Researcher: The target is a BolA family transcriptional regulator from an unclassified Leptospira: MRTTRIKNLLTDNFSPSKMEIIDFTNEHRGHSGQDGSDETHIRLHIGGEVFEDLTLLESHRRIQDCLKAEFASGLHALEIHILK

The starting antibody Fv, numbered sequentially along each chain, is: VH: EVQLVESGGGLVQPGRSLKLSCLASGSTFSSYLMKWIRQAPGKGLEWVASITRSGSVIYYADTVKGRFTISRDNARNTLYLQMTSLRSEDTALYYCAADKYSKSGGLREFWGPGTVVTVSS VL: EIVLTQSPTTMAASPGEKVTLNCLASSSISFITWYQQKSGASPKLWIYGVSTLASGVPNRFSGSGSGTSYSLAISSMEAEDVATYYCLHELNPLKFTFGAGTKLELK

This is the structural model for those sequences.
Amino acid sequence: MRTTRIKNLLTDNFSPSKMEIIDFTNEHRGHSGQDGSDETHIRLHIGGEVFEDLTLLESHRRIQDCLKAEFASGLHALEIHILK
Amino acid sequence: EVQLVESGGGLVQPGRSLKLSCLASGSTFSSYLMKWIRQAPGKGLEWVASITRSGSVIYYADTVKGRFTISRDNARNTLYLQMTSLRSEDTALYYCAADKYSKSGGLREFWGPGTVVTVSS
Amino acid sequence: EIVLTQSPTTMAASPGEKVTLNCLASSSISFITWYQQKSGASPKLWIYGVSTLASGVPNRFSGSGSGTSYSLAISSMEAEDVATYYCLHELNPLKFTFGAGTKLELK
Repeated sequence: MRTTRIKNLLTDNFSPSKMEIIDFTNEHRGHSGQDGSDETHIRLHIGGEVFEDLTLLESHRRIQDCLKAEFASGLHALEIHILK
Repeated sequence: EVQLVESGGGLVQPGRSLKLSCLASGSTFSSYLMKWIRQAPGKGLEWVASITRSGSVIYYADTVKGRFTISRDNARNTLYLQMTSLRSEDTALYYCAADKYSKSGGLREFWGPGTVVTVSS
Repeated sequence: EIVLTQSPTTMAASPGEKVTLNCLASSSISFITWYQQKSGASPKLWIYGVSTLASGVPNRFSGSGSGTSYSLAISSMEAEDVATYYCLHELNPLKFTFGAGTKLELK
């Protein structure tokens, strides 16, 4: 599952103290002929000491780098919310 | 602004243990992210371990994971590296480094002069 | 995971020459940091965030790149620039991968 892979990657690379991963792909499946791709739209809430010195832009870029293989394999949208 | 001095290096046999210290002065130690980096004779830089300001998050290089333990004592302004099961490939000059990011000054990083660890039979 | 390949391994340049040192990442990344290390000294943070010069670094230095290909450039070589330069990748401020370094010498 993509959400399990994302959870493991973010845990390994950021050691978050708070994290919630929400698959909201069904909000974007309102058409016939869907190709059967799953977990294409992910909402992430994440926080921890690693993020305290990073700007919002830096945090987003580092998370995107961490998940680049998921974007290459079908992740279409990632919403990132950095928790305090 | 922070000054760092490593100590505790020496000559040890393979399989033995050694504890390195890094004493900080001249600034508030608890405001820095801390790292150990090593450099084998005539070789490049290799990251060893890192620890957050509070000590709550720790990372190790794969080459030392399970053998080395990084820790800090913010009350004593000291960073530690406990090394066990030492191997000849751990022979290096060991540096501690301190990082601080400020909004106005960007990333600032300070290094000690290093302490030598030699692992030889 | 990420392997950084620096080229050339050794380079010589005359005073006033333009110098370019290369760092190739094994896959696409967004952040590269560069260090300068002179013989017998501790490394110094030189360039971070791809292109931001650390405090005290002369303006003749620049950093650039994207994707897998990154470089450090010196617009006009000076004798004080003789050093080994390391690139490194950091996914977060606590986890690093160094390149093997490029030794820059005076011709």

Modeller: All structures and binding effects here are computed predictions, not experimental measurements.

Researcher: What would you expect from T to N at heavy position 52 with S to V at light 30? The originals hydrogen-bond to target E49 and D65, respectively.

Modeller: Probably far weaker binding, so the starting design stays. No reliable pose emerges. Valine lacks serine's hydroxyl for target D65, but either mutation could be responsible.

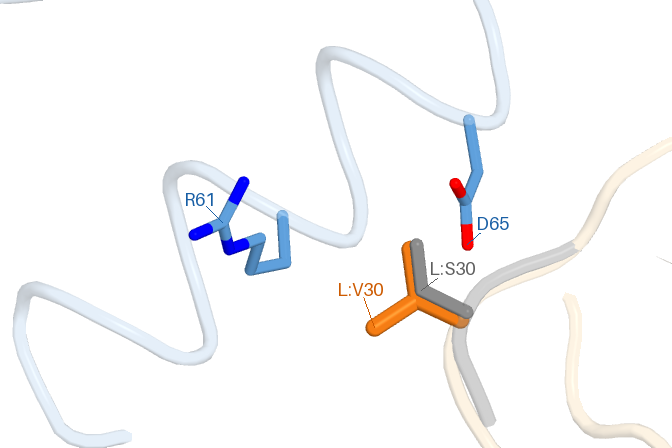
Light S to V at 30, overlaid on the earlier pose, with the old side chain gray, the new orange, and target R61 and D65 blue. Only one of the repeated predictions is pictured each time, with dashes for its possible hydrogen bonds; the discussion ignores those that don't recur across predictions.

Researcher: Is T to S at heavy 52 tolerated alongside Y to R at heavy 101? The threonine bonds to target E49; the tyrosine, in CDR-H3, grazes target D53, T55 and E58.

Modeller: Yes, predicted affinity even improves, and both carry forward. Serine keeps the E49 contacts. Arginine forms a salt bridge with target E58 and bonds to D53's backbone. Its charge plausibly suits this acidic patch despite target R62 nearby, though neither mutation is isolated.

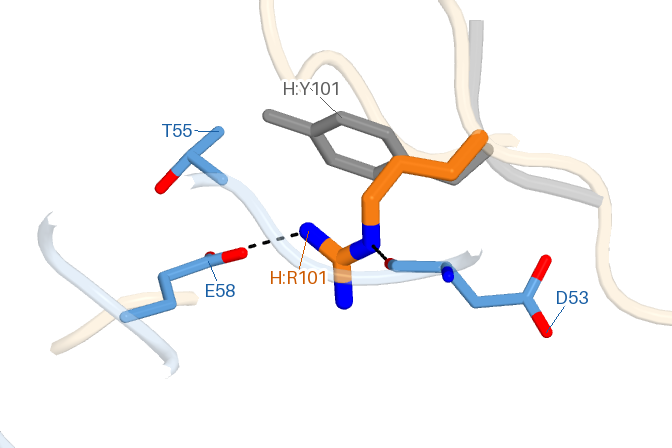
Heavy Y to R at 101, with target D53, T55 and E58.

Researcher: What's the verdict on L to E at heavy 33 and S to V at heavy 56? Leucine now rests against target D53, and serine hydrogen-bonds to target E49.

Modeller: No real change in predicted binding, so neither is kept. Glutamate sits near the like-charged D53 and valine only brushes E49, suggesting that this serine's bond is dispensable.

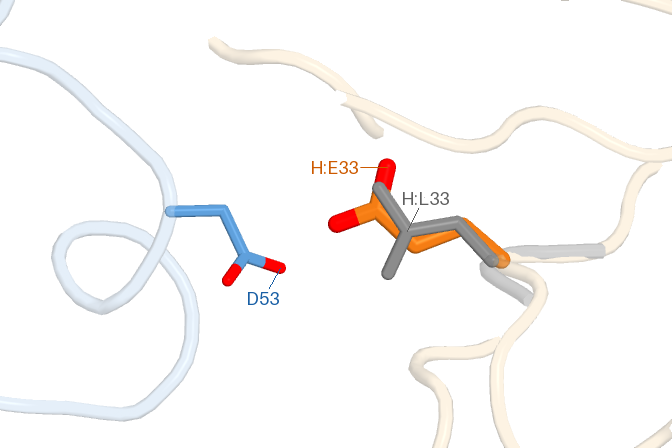
Heavy L to E at 33, with target D53.

Researcher: What should R to N at heavy 53 and I to N at light 29 do? Arginine forms salt bridges with target E52 and D53, and its backbone bonds to E49; isoleucine skims target D65.

Modeller: They are expected to weaken binding greatly. The complex has no dependable geometry, but losing a positive charge beside two carboxylates is a plausible cause.

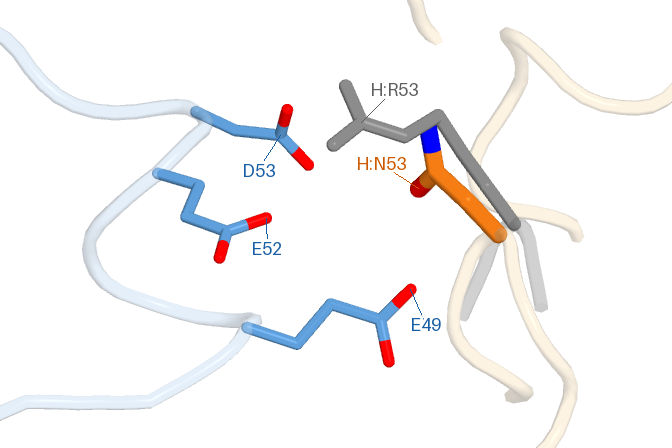
Heavy R to N at 53, with target E49, E52 and D53.

Researcher: Is that same heavy 53 mutation tolerated with F to L at light 31, whose ring lies against target E58, R61 and R62?

Modeller: No, predicted affinity falls sharply, again without a trustworthy pose. Suspicion falls on the shared arginine loss, although it never occurs alone.

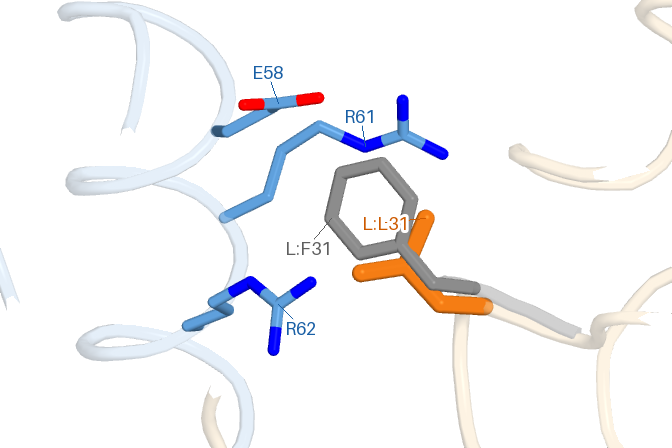
Light F to L at 31, with target E58, R61 and R62.

Researcher: How do you judge Y to K at heavy 59 with P to N at light 93? Tyrosine hydrogen-bonds to the backbone of target N13, F14 and S15; proline contacts target L54.

Modeller: Very unfavorable: much weaker predicted binding. The antibody cannot be placed reliably. Perhaps flexible polar side chains substitute poorly for these rings.

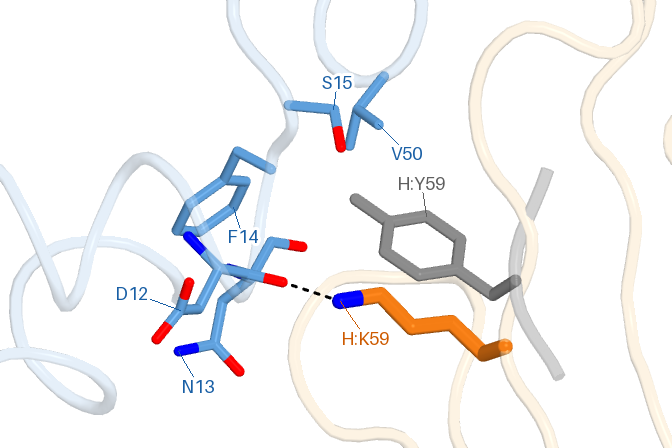
Heavy Y to K at 59, with target D12 through S15 and V50.

Researcher: What do you expect from R to K at heavy 101 and S to T at light 30? Arginine engages target D53 and E58; serine meets target R61 and D65.

Modeller: Probably weaker binding. Threonine preserves serine's contacts, and lysine still pairs with E58. However, the D53 backbone bond disappears, as does heavy R53's bridge to target E52, which may explain the decline.

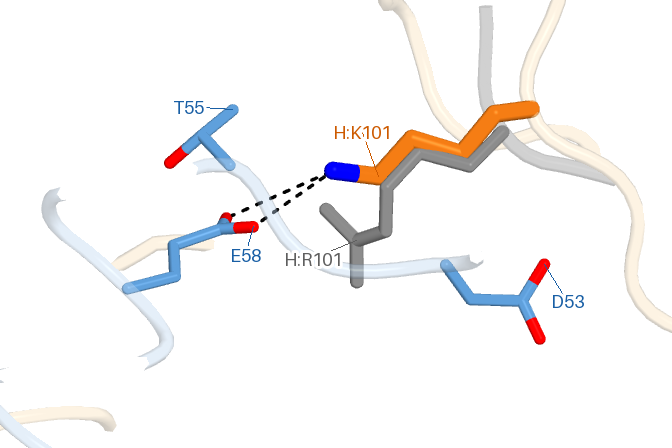
Heavy R to K at 101, with target D53, T55 and E58.

Researcher: Is L to F at light 91 tolerated? This CDR-L3 leucine touches target N13, and its backbone bonds to target R62.

Modeller: Yes, with predicted affinity about unchanged, so the best design so far stands. The backbone bond survives but the N13 packing goes; extra bulk apparently adds nothing.

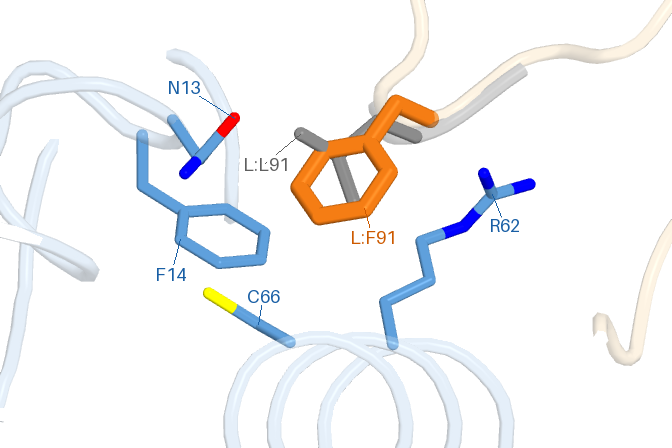
Light L to F at 91, with target N13, F14, R62 and C66.

Researcher: What's the verdict on Y to F at heavy 59 with L to V at light 91? Tyrosine bonds to target N13 through S15, while leucine contacts target N13 and R62.

Modeller: Favorable: stronger predicted binding, and both are kept. Phenylalanine packs along the same stretch, and valine retains N13. Several contacts vanish, including heavy R101's bridge to target E58, so contacts alone don't explain the gain. Burying a ring without a hydroxyl may cost less.

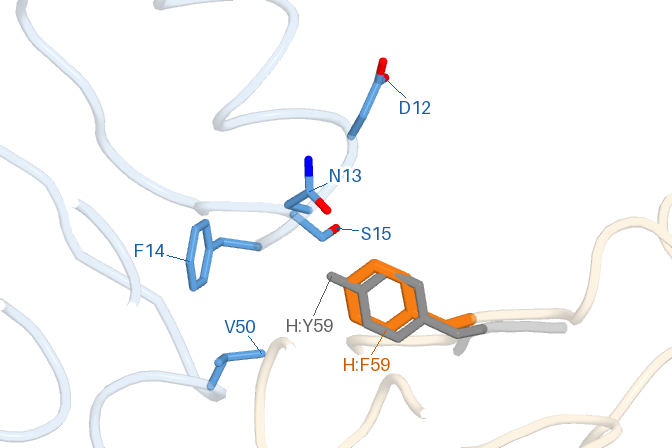
Heavy Y to F at 59, with target D12 through S15 and V50.

Researcher: What would E to D at light 90 do? Glutamate holds target R62 through packing, a salt bridge and a backbone hydrogen bond.

Modeller: It is predicted to strengthen binding, and it carries forward. Aspartate keeps both polar contacts, light V91's backbone now bonds to R62, and heavy R101 regains target E58. The shorter acid may let the loop settle better.

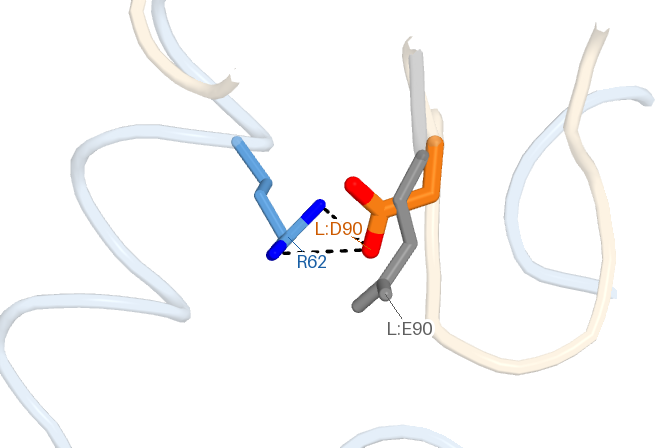
Light E to D at 90, with target R62.

Researcher: Are S to D at heavy 56 and F to W at heavy 59 tolerated? Serine bonds to target E49; phenylalanine covers target N13 through S15.

Modeller: No, predicted affinity drops. Tryptophan covers the same residues, but aspartate hardly reaches E49, and light K95 loses its bond to target N13. Charge repulsion or the larger ring could be responsible.

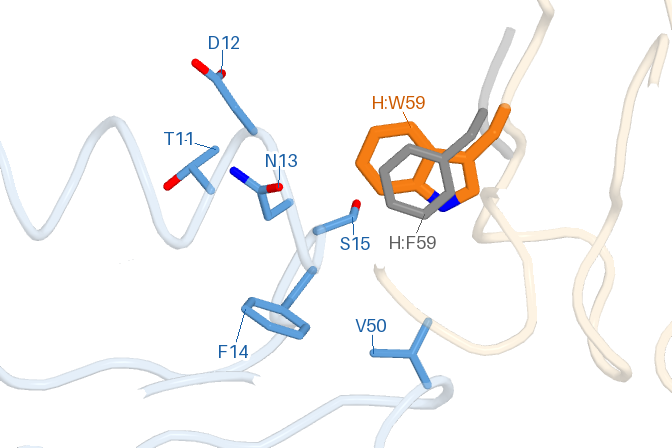
Heavy F to W at 59, with target T11 through S15 and V50.

Researcher: Your verdict on S to H at heavy 52 and D to W at light 90? They currently bond to target E49 and R62, respectively.

Modeller: Strongly unfavorable for predicted binding. Histidine still bonds to E49, but the backbones of heavy R53 and S54 let go of it. Tryptophan lies against target L54 and R62 without the salt bridge. Added packing seemingly cannot replace those polar contacts.

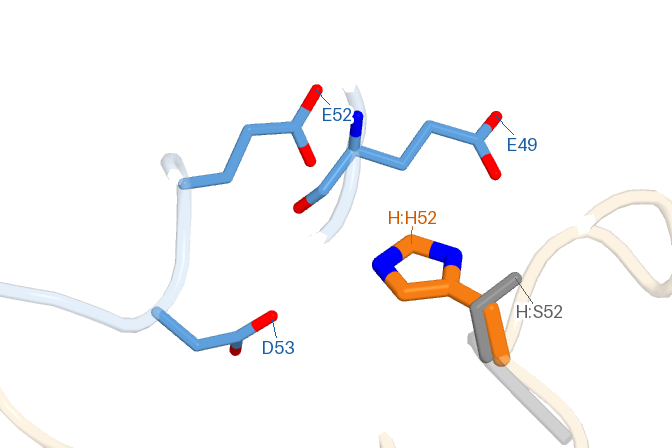
Heavy S to H at 52, with target E49, E52 and D53.

Researcher: What do you anticipate from P to A at light 93 and L to M at light 94? Proline sits against target L54; leucine grazes target V50.

Modeller: Weaker binding is expected. Alanine only skims target L54 and R62, while methionine gains no hold on V50. Losing proline's packing and rigidity is a likely explanation.

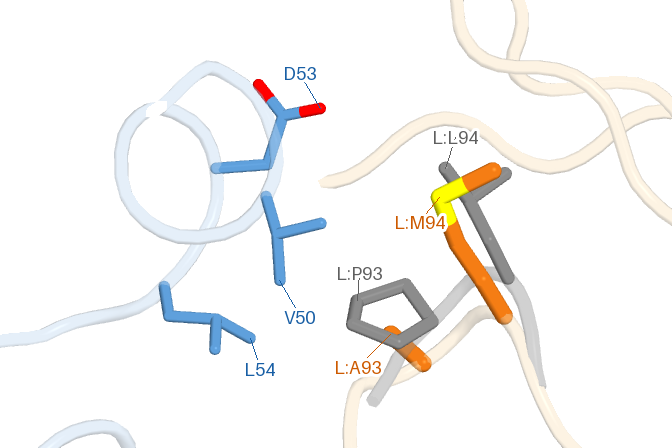
Light P to A at 93 and L to M at 94, with target V50, D53 and L54.

Researcher: Is R to K at heavy 101 tolerated with S to K at light 30? Arginine pairs with target E58, and serine bonds to target D65.

Modeller: No, predicted affinity falls steeply. Heavy K101 keeps the bridge, but light K30 loses the D65 bonds and light F31 slips off E58. The milder decline with threonine at light 30, albeit in an earlier design, suggests those bonds matter.

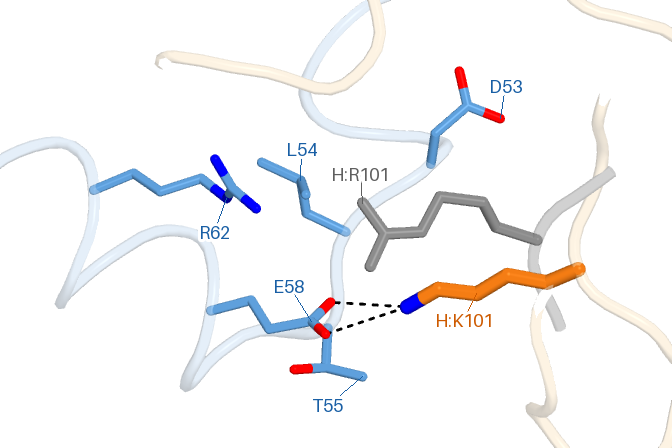
Heavy R to K at 101, with target D53, L54, T55, E58 and R62.

Researcher: What's the verdict on S to A at heavy 54 and R to M at heavy 101? Their present partners are target E49 and E58, respectively.

Modeller: Unfavorable: weaker modelled binding. Alanine keeps only the backbone bond, methionine finds no stable partner, and heavy R53 loses target E52. Removing either the hydroxyl or the charge could hurt on this acidic surface.

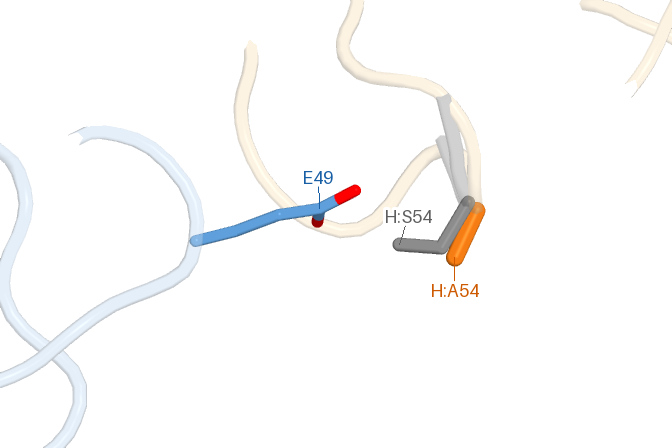
Heavy S to A at 54, with target E49.

Researcher: What would you expect from F to Y at heavy 59 and V to L at light 91? Phenylalanine packs along target N13 through S15; valine contacts target N13 and R62.

Modeller: Probably weaker binding. Tyrosine bonds only to S15, leucine lacks the R62 backbone bond, and light K95 releases target D12 and N13. The smaller pair may accommodate neighboring contacts better.

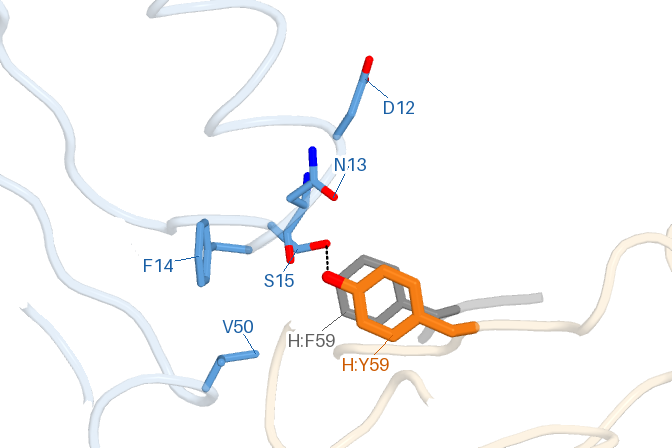
Heavy F to Y at 59, with target D12 through S15 and V50.

Researcher: Which design is best overall?

Modeller: It combines heavy T to S at 52, Y to F at 59 and Y to R at 101 with light E to D at 90 and L to V at 91. Its predicted binding is far better than the starting design's: VH: EVQLVESGGGLVQPGRSLKLSCLASGSTFSSYLMKWIRQAPGKGLEWVASISRSGSVIFYADTVKGRFTISRDNARNTLYLQMTSLRSEDTALYYCAADKRSKSGGLREFWGPGTVVTVSS VL: EIVLTQSPTTMAASPGEKVTLNCLASSSISFITWYQQKSGASPKLWIYGVSTLASGVPNRFSGSGSGTSYSLAISSMEAEDVATYYCLHDVNPLKFTFGAGTKLELK

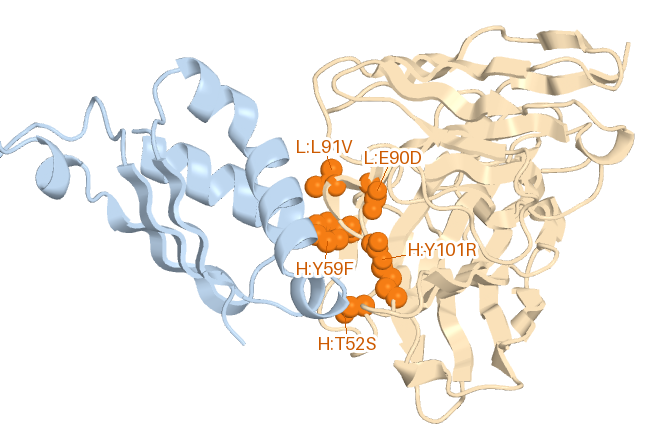
The final complex, with the target pale blue, the binder pale orange and the mutated side chains as orange spheres.

Researcher: What does this target want from a binder?

Modeller: The predictions favor small hydroxyl side chains at heavy 52 and 54 for target E49, and arginines at heavy 53 and 101 for target E52, D53 and E58. Target R62 suits aspartate at light 90, the only gain traced to a single mutation, while target D65 suits serine at light 30.

For packing, they favor phenylalanine at heavy 59 with valine at light 91 around target N13, phenylalanine at light 31 against target E58, R61 and R62, and proline at light 93 against target L54. They argue against removing those charges or rings, or putting bulky residues at heavy 52, light 30 or light 90, though these warnings rest on paired mutations.